Researcher: A lone tryptophan sits on a loop in this mostly helical site. The target is a calponin-homology (CH) domain-containing protein from Rhizopus, with the sequence MQCEHKDTIEPDVGSTTIEVKKEEQKDDTLIKPEETQQPLPPAELIPPQSTINSITTFEEIQKQLKSTLDHIEQKNMVSGFQTLSKATAAVVEHCEQLGLTSDDHPYNAIDREQFWAGLNNCWLYALAQRHEPSNDSERMTDQHLYNLREMVVNWADKLERYGLVDYEMGWWEADILAAIDGILAMNYAAAQAAAQTVVAQAAAALFGDEVNL

The starting design is a 70-residue minibinder: VDLREIFRLFHEFLRRFFMLMLRGGERPDDGGDRDRRPDGIRRFEEAAEVFDAFLKELRKALREFFDDLQ

Predicted complex (target, then binder):
């Protein structure tokens, strides 16, 4: 009876093959070599990864900081702050490895004081932009600013153990929060003025005289 | 040129700028744009040009500093 060949092969194969192939290919990596060949790469067999990671991490941070400036020049403000936030998050996550803490890192030639000042001034520079964005998708909204504010606070919390928060050679949380809050306050004032104008215009249309609000 | 001194000057200027912005925005002071008068408009435009020049210099300093991180 041909019913065996009709219902046994193609439908199950399609479903099973697709998921099994994807899952096995991805999950098969766990079967492979990591557990059988070596429990971990010993330091002697692999170069010290922390030194290589520091160089690569610093290059990525440098690229992101330069890209931030490019975005801001093009008035791509959302993209600029996203890139700046990625760079800042990487700095905070890797600050010990990068020699940016208060410790004297013997293998780091970076002037950590100048680096922190540069990063902080980049934040203030970006927040000081008052030009129209390149398009509406690049317009910073109040929600974007609230999200930045939360990140700025969270980074400060992570840096507090190093004594870097609001230290002149560290993260300027207070000044950056004041900048964000200043922009939010100006946005609120502008929205209040616009609402008062609409109410006054509506009142004038209804009553035939100006209403001073 | 001492980069530390330059960044300190930029920081002091921008901190004052934002503190003024924060204070002005907290009141329901739409400050109505008072540049309706010809002299007010000219003074506003002159201050904005100085501020824009300041930001341009800061961008240059930041670009050069980030270029030298390697």
């Amino acid at each position: 009876m041909q019913c065996e060949h009709k219902d046994t092969i193609e439908p199950d194969v399609g479903s099973t093959t697709i998921e099994v192939k994807k899952e096995e290919q991805k999950d098969d990596t766990l079967i492979k070599p990591e557990e059988t060949q070596q429990p971990l790469p010993p330091a002697e067999l692999i170069p010290p990864q922390s030194t290589i990671n520091s160089i690569t991490t610093f290059e990525e941070i440098q690229k992101q900081l330069k890209s931030t400036l490019d975005h801001i020049e093009q008035k791509n403000m959302v993209s600029g702050f996203q890139t700046l936030s990625k760079a800042t998050a990487a700095v905070v996550e890797h600050c010990e490895q990068l020699g940016l803490t208060s410790d004297d890192h013997p293998y780091n030639a970076i002037d950590r004081e100048q680096f922190w000042a540069g990063l902080n001034n980049c934040w203030l520079y970006a927040l000081a932009q008052r030009h129209e964005p390149s398009n509406d998708s690049e317009r910073m909204t109040d929600q974007h600013l609230y999200n930045l504010r939360e990140m700025v606070v969270n980074w400060a919390d992570k840096l507090e153990r190093y004594g870097l928060v609001d230290y002149e050679m560290g993260w300027w949380e207070a000044d950056i929060l004041a900048a964000i809050d200043g922009i939010l306050a100006m946005n609120y004032a502008a929205a209040q003025a616009a609402a008062q104008t609409v109410v006054a215009q509506a009142a004038a249309a209804l009553f035939g005289d100006e209403v001073n609000l | 040129v001492d980069l530390r001194e330059i960044f300190r000057l930029f920081h002091e200027f921008l901190r004052r700028f934002f503190m003024l912005m924060l204070r002005g925005g907290e009141r329901p002071d739409d400050g109505g744009d008072r540049d309706r008068r010809p002299d007010g408009i000219r003074r506003f435009e002159e201050a904005a040009e100085v501020f824009d020049a300041f930001l341009k210099e800061l961008r240059k300093a930041l670009r050069e500093f980030f270029d030298d991180l390697q």

How do they meet?

Modeller: The binder's first helix runs past that tryptophan, Trp172, and the target's Leu124 and Asp175. Its second lies against the target's Tyr125, Gly118 and Leu69. All structures here are computed, as is every judgment that an edit strengthens, weakens or preserves binding; nothing is measured. Each variant is built on and compared with the template, the best design so far.

Researcher: What is your verdict on Leu22Val+Leu69Phe: help, hindrance or neither?

Modeller: A predicted hindrance. In the binder's first helix, the shorter Val22 keeps the target's Gly182 but loses Asp181. On the binder's tail, Phe69 keeps the target's Phe58, Gln62 and Phe115 and adds Leu65 and Ile110. More contact is no guarantee of a better fit, though either edit could be responsible.

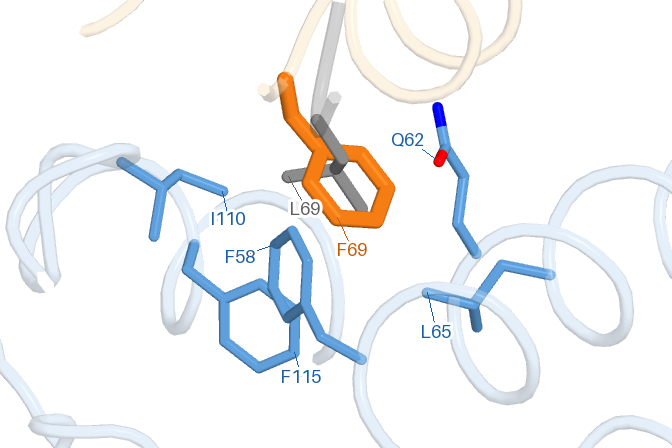
Leu69Phe near the target's Phe58, Leu65 and Phe115, with the old side chain gray, the new one orange and target residues blue. In every panel, a dashed line is a polar contact in that particular model; the discussion ignores those that don't recur across predictions.

Researcher: Tell me what Phe10Glu+Phe18Leu+Leu69Asn does to affinity.

Modeller: It lowers predicted affinity sharply. The binder's Phe18 fills a hydrophobic patch formed by the target's Leu124, Leu127, Ala128, Ala179 and Ile183, whereas leucine reaches only the alanines. Polar Asn69 loses the target's Phe115, and position 10 hardly touched anyway. Lost nonpolar packing is the likely cost.

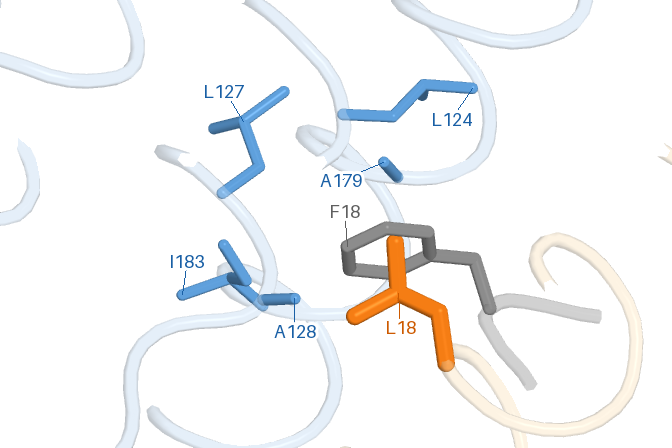
Phe18Leu among the target's Leu124, Leu127, Ala128, Ala179 and Ile183.

Researcher: How does Gly25Phe+Glu26Leu+Phe65Tyr compare with the template?

Modeller: It matches it closely in predicted affinity. The binder's Tyr65 keeps phenylalanine's packing on the target's Gln114, Phe115 and Gly118, adding a hydrogen bond to the Phe115 backbone without evident benefit. Phe25 finds no stable contact, and Leu26 only grazes the target's Met186.

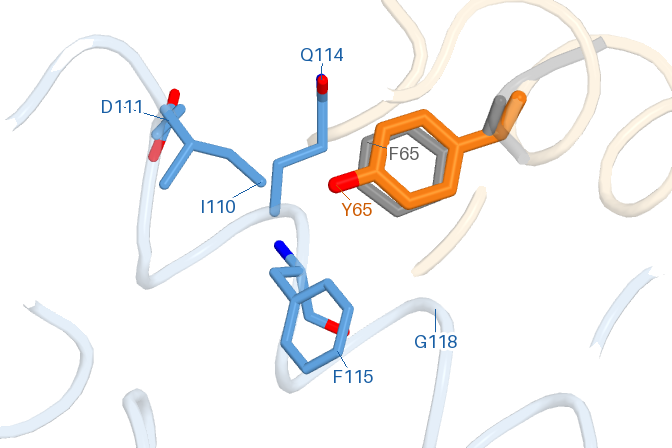
Phe65Tyr beside the target's Gln114, Phe115 and Gly118.

Researcher: Say what Arg15Lys+Gly25Asn does to the interaction.

Modeller: Nothing notable; it is predicted to hold. The binder's Lys15 stays positive and lies against the target's Asp175, as arginine did. Asn25, ending the first helix, merely brushes the target's Ala185, Met186 and Ala189, which glycine did not reach.

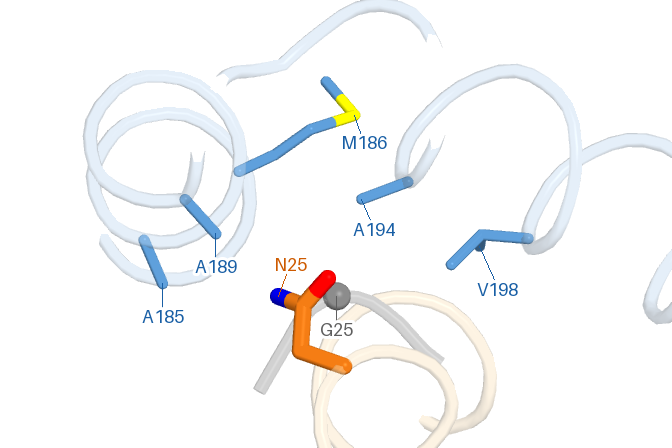
Gly25Asn near the target's Ala185, Met186 and Ala189.

Researcher: Is Phe7Gln+Leu58Phe worth synthesizing for tighter binding?

Modeller: No, it is predicted to bind far worse. In the template, the binder's Phe7 covers the target's Ala117 and Gly118, and its Leu58 meets the target's Tyr125. The variant has no reliable placement, so I can only suspect the loss of a flat nonpolar ring, crowding at 58, or both.

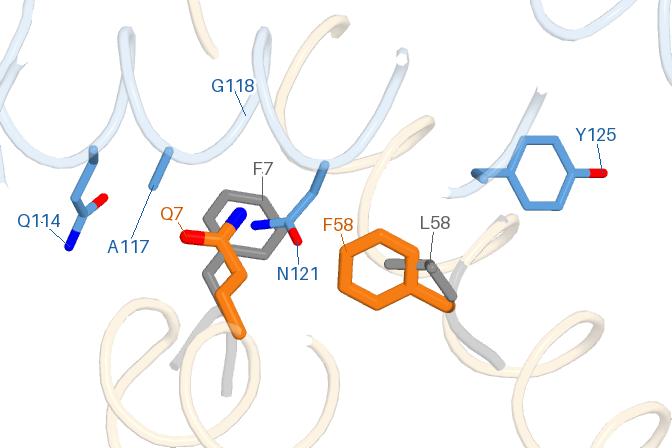
Phe7Gln+Leu58Phe with the target's Ala117, Gly118, Asn121 and Tyr125.

Researcher: Is Phe10His+Leu62Asn a gain-of-affinity change?

Modeller: No, predicted affinity falls steeply, and the binding position is again uncertain. The binder's Phe10 only skims the target's Asn121, but its Leu62 nestles among the target's Leu69, Gly118, Asn121, Cys122 and Tyr125. Burying a polar amide there is the likelier problem, though it isn't tested alone.

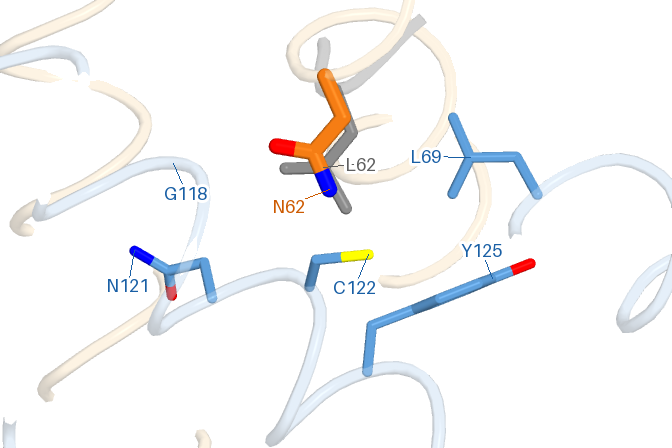
Leu62Asn with the target's Leu69, Gly118, Cys122 and Tyr125.

Researcher: Does Asp52Leu+Phe66Met help, hinder or do neither?

Modeller: It hinders badly, by prediction. The binder's Met66 keeps phenylalanine's contacts with the target's Leu65, Lys66 and Leu69 but loses Gly118 and Cys122. The binder shifts, pulling its Phe18 off the target's Leu124 and Leu127. Position 52, in the second helix, makes no lasting contact either way, and the cause of the shift is unclear.

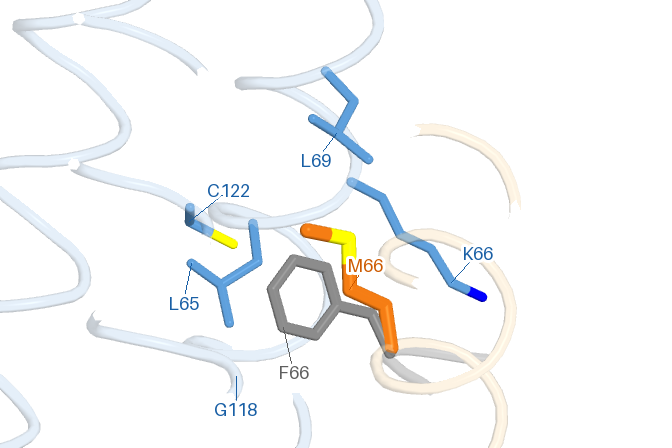
Phe66Met near the target's Leu65, Leu69, Gly118 and Cys122.

Researcher: What does Glu26Gln+Phe66Leu do to affinity?

Modeller: It leaves predicted affinity about unchanged. The binder's Leu66 gives up the target's Gly118 and Cys122 just as methionine did, so that loss alone probably doesn't explain the previous variant. Gln26, in the loop, comes just within reach of the target's Ala185.

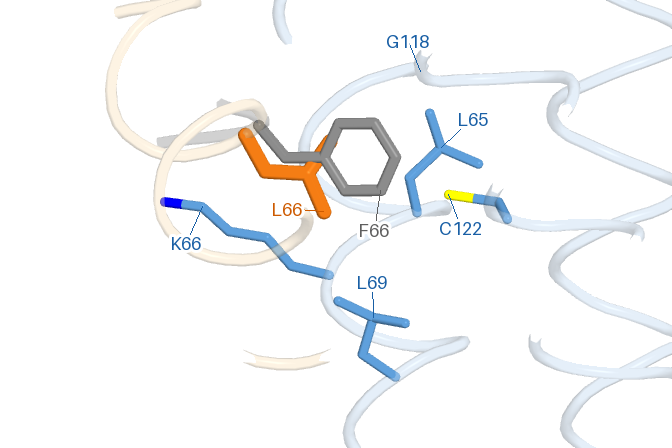
Phe66Leu near the target's Leu65, Leu69, Gly118 and Cys122.

Researcher: How does Leu22Pro+Arg63Ile+Leu69Ile measure up to the template?

Modeller: It falls far short in the predictions. The binder's Pro22 loses leucine's packing on the target's Asp181 and Gly182, and proline, lacking a backbone NH, may distort the helix. Ile63 forfeits a salt bridge to the target's Asp70. Ile69 keeps leucine's partners, so I suspect the other two more.

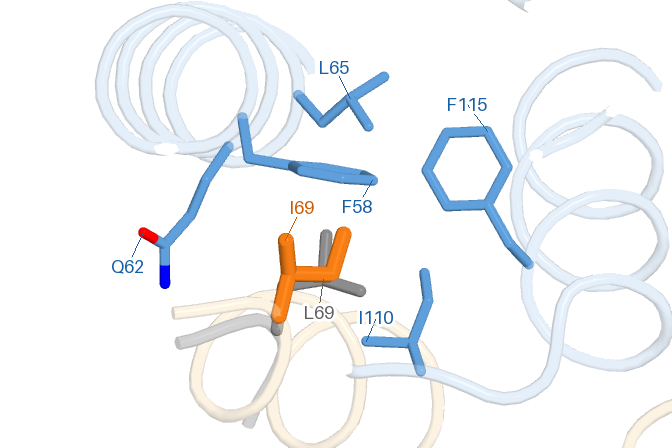
Leu69Ile beside the target's Phe58, Gln62 and Phe115.

Researcher: Say what Arg4Glu+Phe17Tyr+Leu22Lys does to the interaction.

Modeller: The modelled interaction holds. The binder's Glu4 trades a salt bridge with the target's Glu113 for like charges nearby, Asp111 and Glu113, so that bridge seems dispensable. Lys22 packs on the target's Asp181 and Gly182 as leucine did, presumably through its long carbon chain. Tyr17 makes a faint new contact with the target's Arg130.

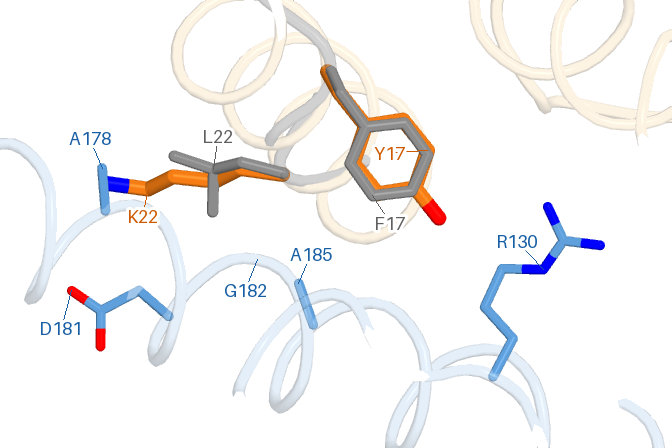
Leu22Lys and Phe17Tyr near the target's Arg130, Asp181 and Gly182.

Researcher: Would Phe18Leu+Arg63Gln+Gln70Phe be worth making?

Modeller: No, it is expected to bind worse. Of its hydrophobic patch on the target, the binder's Leu18 retains only Ala179, and the binder shifts. Neutral Gln63 loses the salt bridge to the target's Asp70, while the terminal Phe70, like glutamine, scarcely touches. An underfilled patch is again plausible.

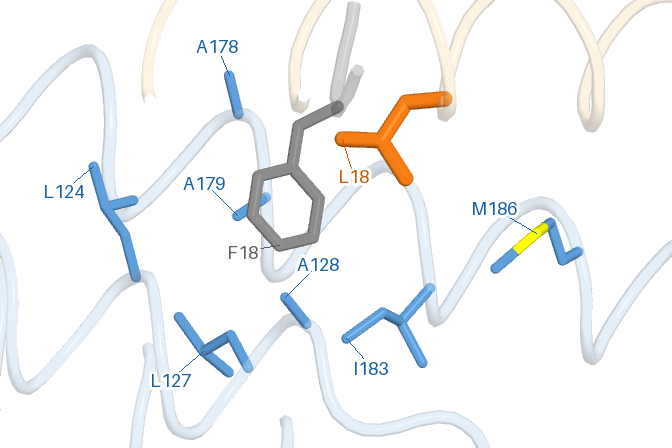
Phe18Leu with the target's Leu124, Leu127, Ala179 and Ile183.

Researcher: Does Phe7Tyr+Arg27Leu+Pro28Gly gain affinity?

Modeller: No, it greatly reduces predicted affinity. The binder's Tyr7 leaves the target's Ala117 and Gly118 for Leu124, Tyr167 and Trp172, hydrogen-bonding to Asp175. As the binder moves, its His11 loses Trp172. The hydroxyl may favor this other placement, but the loop edits, though out of contact, could also alter the fold.

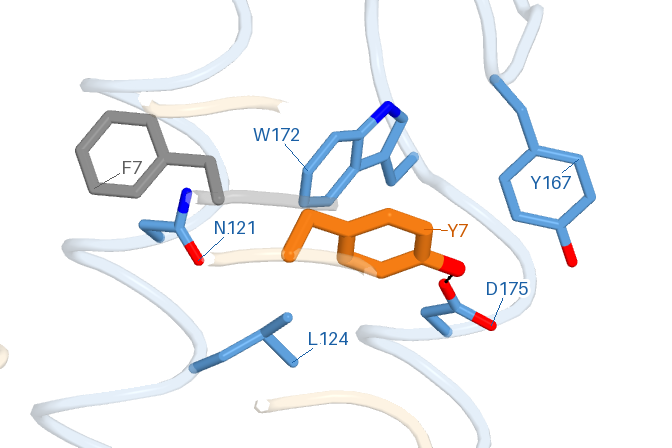
Phe7Tyr near the target's Tyr167, Trp172 and Asp175, with the old binder laid onto the new pose.

Researcher: And your verdict on Phe10Leu+Phe18Asn+Arg27Gly?

Modeller: A large predicted hindrance. The binder's small, polar Asn18 leaves the hydrophobic patch altogether, and its Met21 loses the target's Gly182 and Ile183. Positions 10 and 27 had little or no contact to lose. Every replacement of Phe18 accompanies a decline, which suggests an anchor.

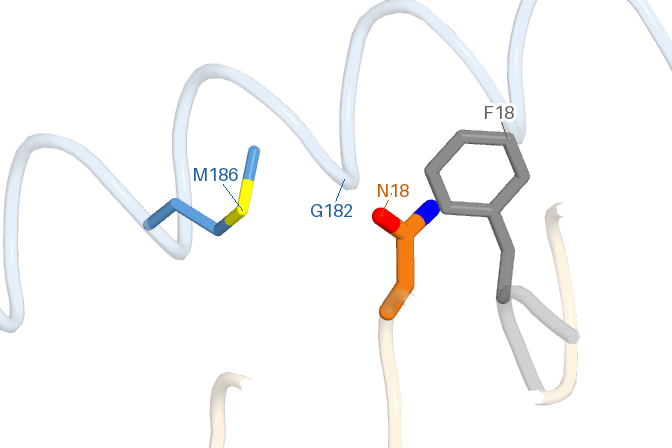
Phe18Asn with the target's Gly182 and Met186, the old binder laid onto the new pose.

Researcher: Tell me what Gly25Phe+Arg63Lys does to affinity.

Modeller: It raises predicted affinity, and this becomes the template. The binder's Phe25 covers the target's nonpolar Ala185, Met186 and Ala189, and its Arg15 gains a salt bridge to Asp175. Lys63 loses the bridge to the target's Asp70, so Phe25 seems the likelier contributor. Yet the same ring found no stable contact alongside Glu26Leu+Phe65Tyr, so context appears to matter.

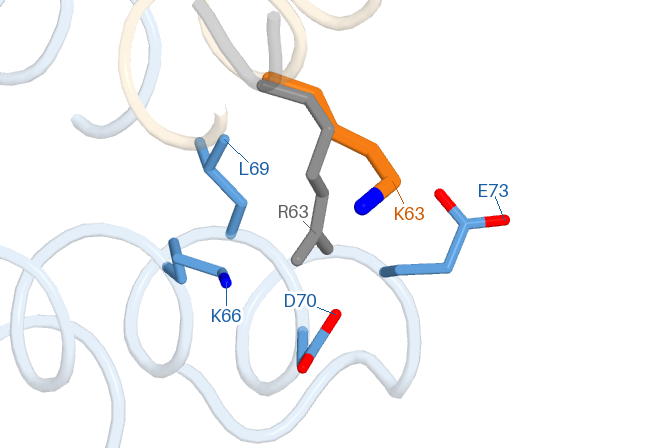
Arg63Lys near the target's Leu69, Asp70 and Glu73.

Researcher: How does His11Arg+Met21Ala compare with this template?

Modeller: It falls short in predicted affinity. The binder's Arg11 stays on the target's Trp172 and turns histidine's hydrogen bond with Asp175 into a salt bridge. Ala21 keeps the target's Met186 but cannot reach Gly182 and Ile183 as methionine did, probably leaving a gap.

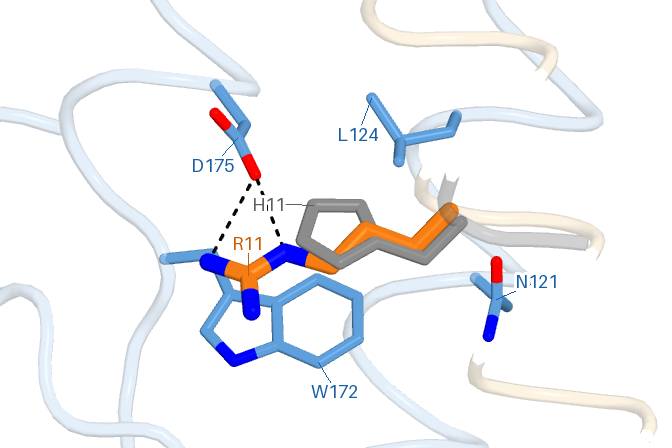
His11Arg beside the target's Trp172 and Asp175.

Researcher: What does Arg4Asp+His11Arg do to the interaction?

Modeller: Nothing notable is predicted. The binder's Arg11 makes the same contacts, which points to Met21Ala as the previous liability. Asp4 loses the bridge to the target's Glu113 and sits near like charges, but hydrogen-bonds to Gln114.

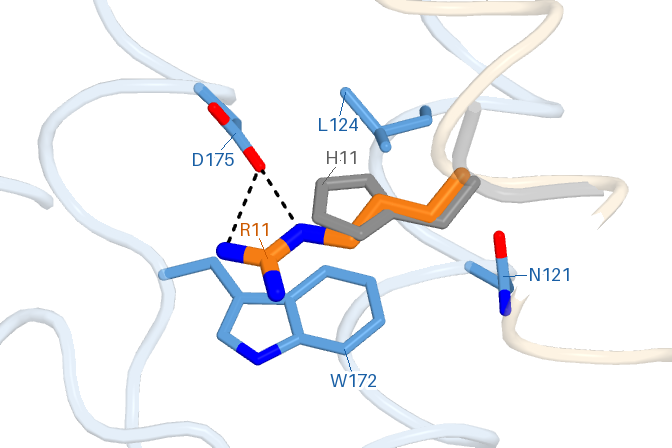
His11Arg with the target's Asn121, Leu124, Trp172 and Asp175.

Researcher: Is Leu58Met+Arg59His+Phe66Thr worth synthesizing?

Modeller: Probably not; predicted binding looks unchanged. The binder's Met58 adds the target's Asn121 to its Tyr125 contact. His59 keeps Tyr125 but loses salt bridges to the target's Asp70 and Glu73. Thr66 packs only on the target's Leu65, retaining a backbone hydrogen bond to Gln62, and the binder shifts. The contacts don't explain why so much loss is tolerated.

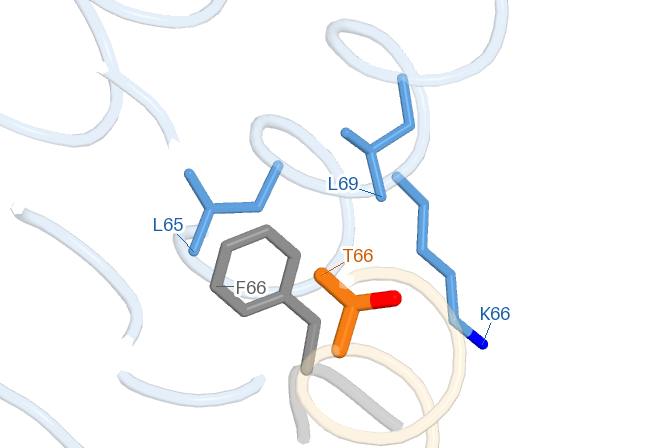
Phe66Thr near the target's Leu65, Lys66 and Leu69, with the old binder laid onto the new pose.

Researcher: Is Leu3Arg+Leu55Glu+Lys63Arg a gain-of-affinity change?

Modeller: Yes, predicted affinity improves, and these edits are kept. The binder's Glu55 stays on the target's Tyr125 and trades Ala128 for a hydrogen bond to Gln129. Restored Arg63 forms salt bridges with the target's Asp70 and Glu73, which lysine did not, and the binder's Asp52 now pairs with the target's Arg130. Arg3, like leucine, only grazes the target's Gln114. Better polar pairing along the second helix is a plausible reason, but no edit is isolated.

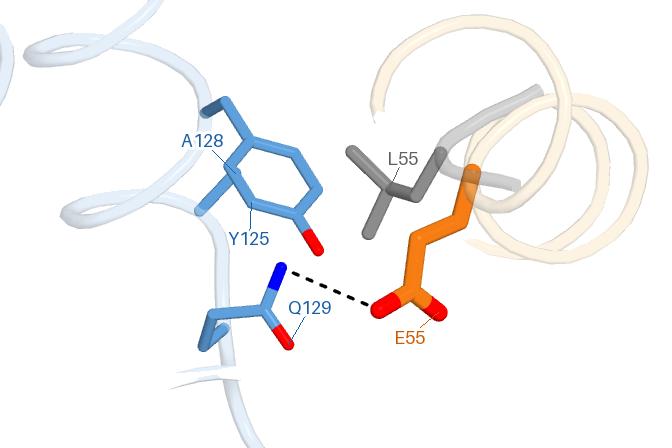
Leu55Glu beside the target's Tyr125, Ala128 and Gln129.

Researcher: Which design is best overall?

Modeller: That one, carrying Leu3Arg+Gly25Phe+Leu55Glu relative to the start. It is predicted to bind far better than the starting design, with a confidently modelled interface. Its sequence is VDRREIFRLFHEFLRRFFMLMLRGFERPDDGGDRDRRPDGIRRFEEAAEVFDAFEKELRKALREFFDDLQ

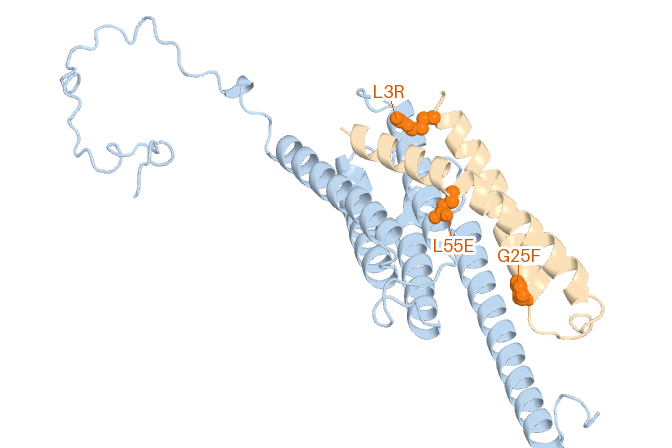
The final complex, target pale blue and binder pale orange, with side chains that differ from the start as orange spheres.

Researcher: What does this target want from a binder?

Modeller: The predictions favor a nonpolar core, although combined edits make each assignment an inference. That means the binder's Phe7 over the target's Ala117 and Gly118, Phe18 in the patch around Leu124 and Ile183, and Leu62 beside Cys122 and Tyr125. Long side chains at binder positions 21 and 22, and a phenylalanine at 25 when it settles, extend the packing toward the target's Met186.

Around that core, they favor histidine or arginine at binder position 11 and a positive side chain at 15, both facing the target's Asp175. The best design also places Glu55 by the target's Gln129 and Arg63 by its Asp70 and Glu73. Binder position 4 tolerates charge reversal, 65 accepts tyrosine, and 66 accepts leucine or threonine, though the methionine variant fares badly.

They disfavor shrinking the binder's Phe18 or Met21, putting polar groups at 7, 18 or 62, and placing valine or proline at 22.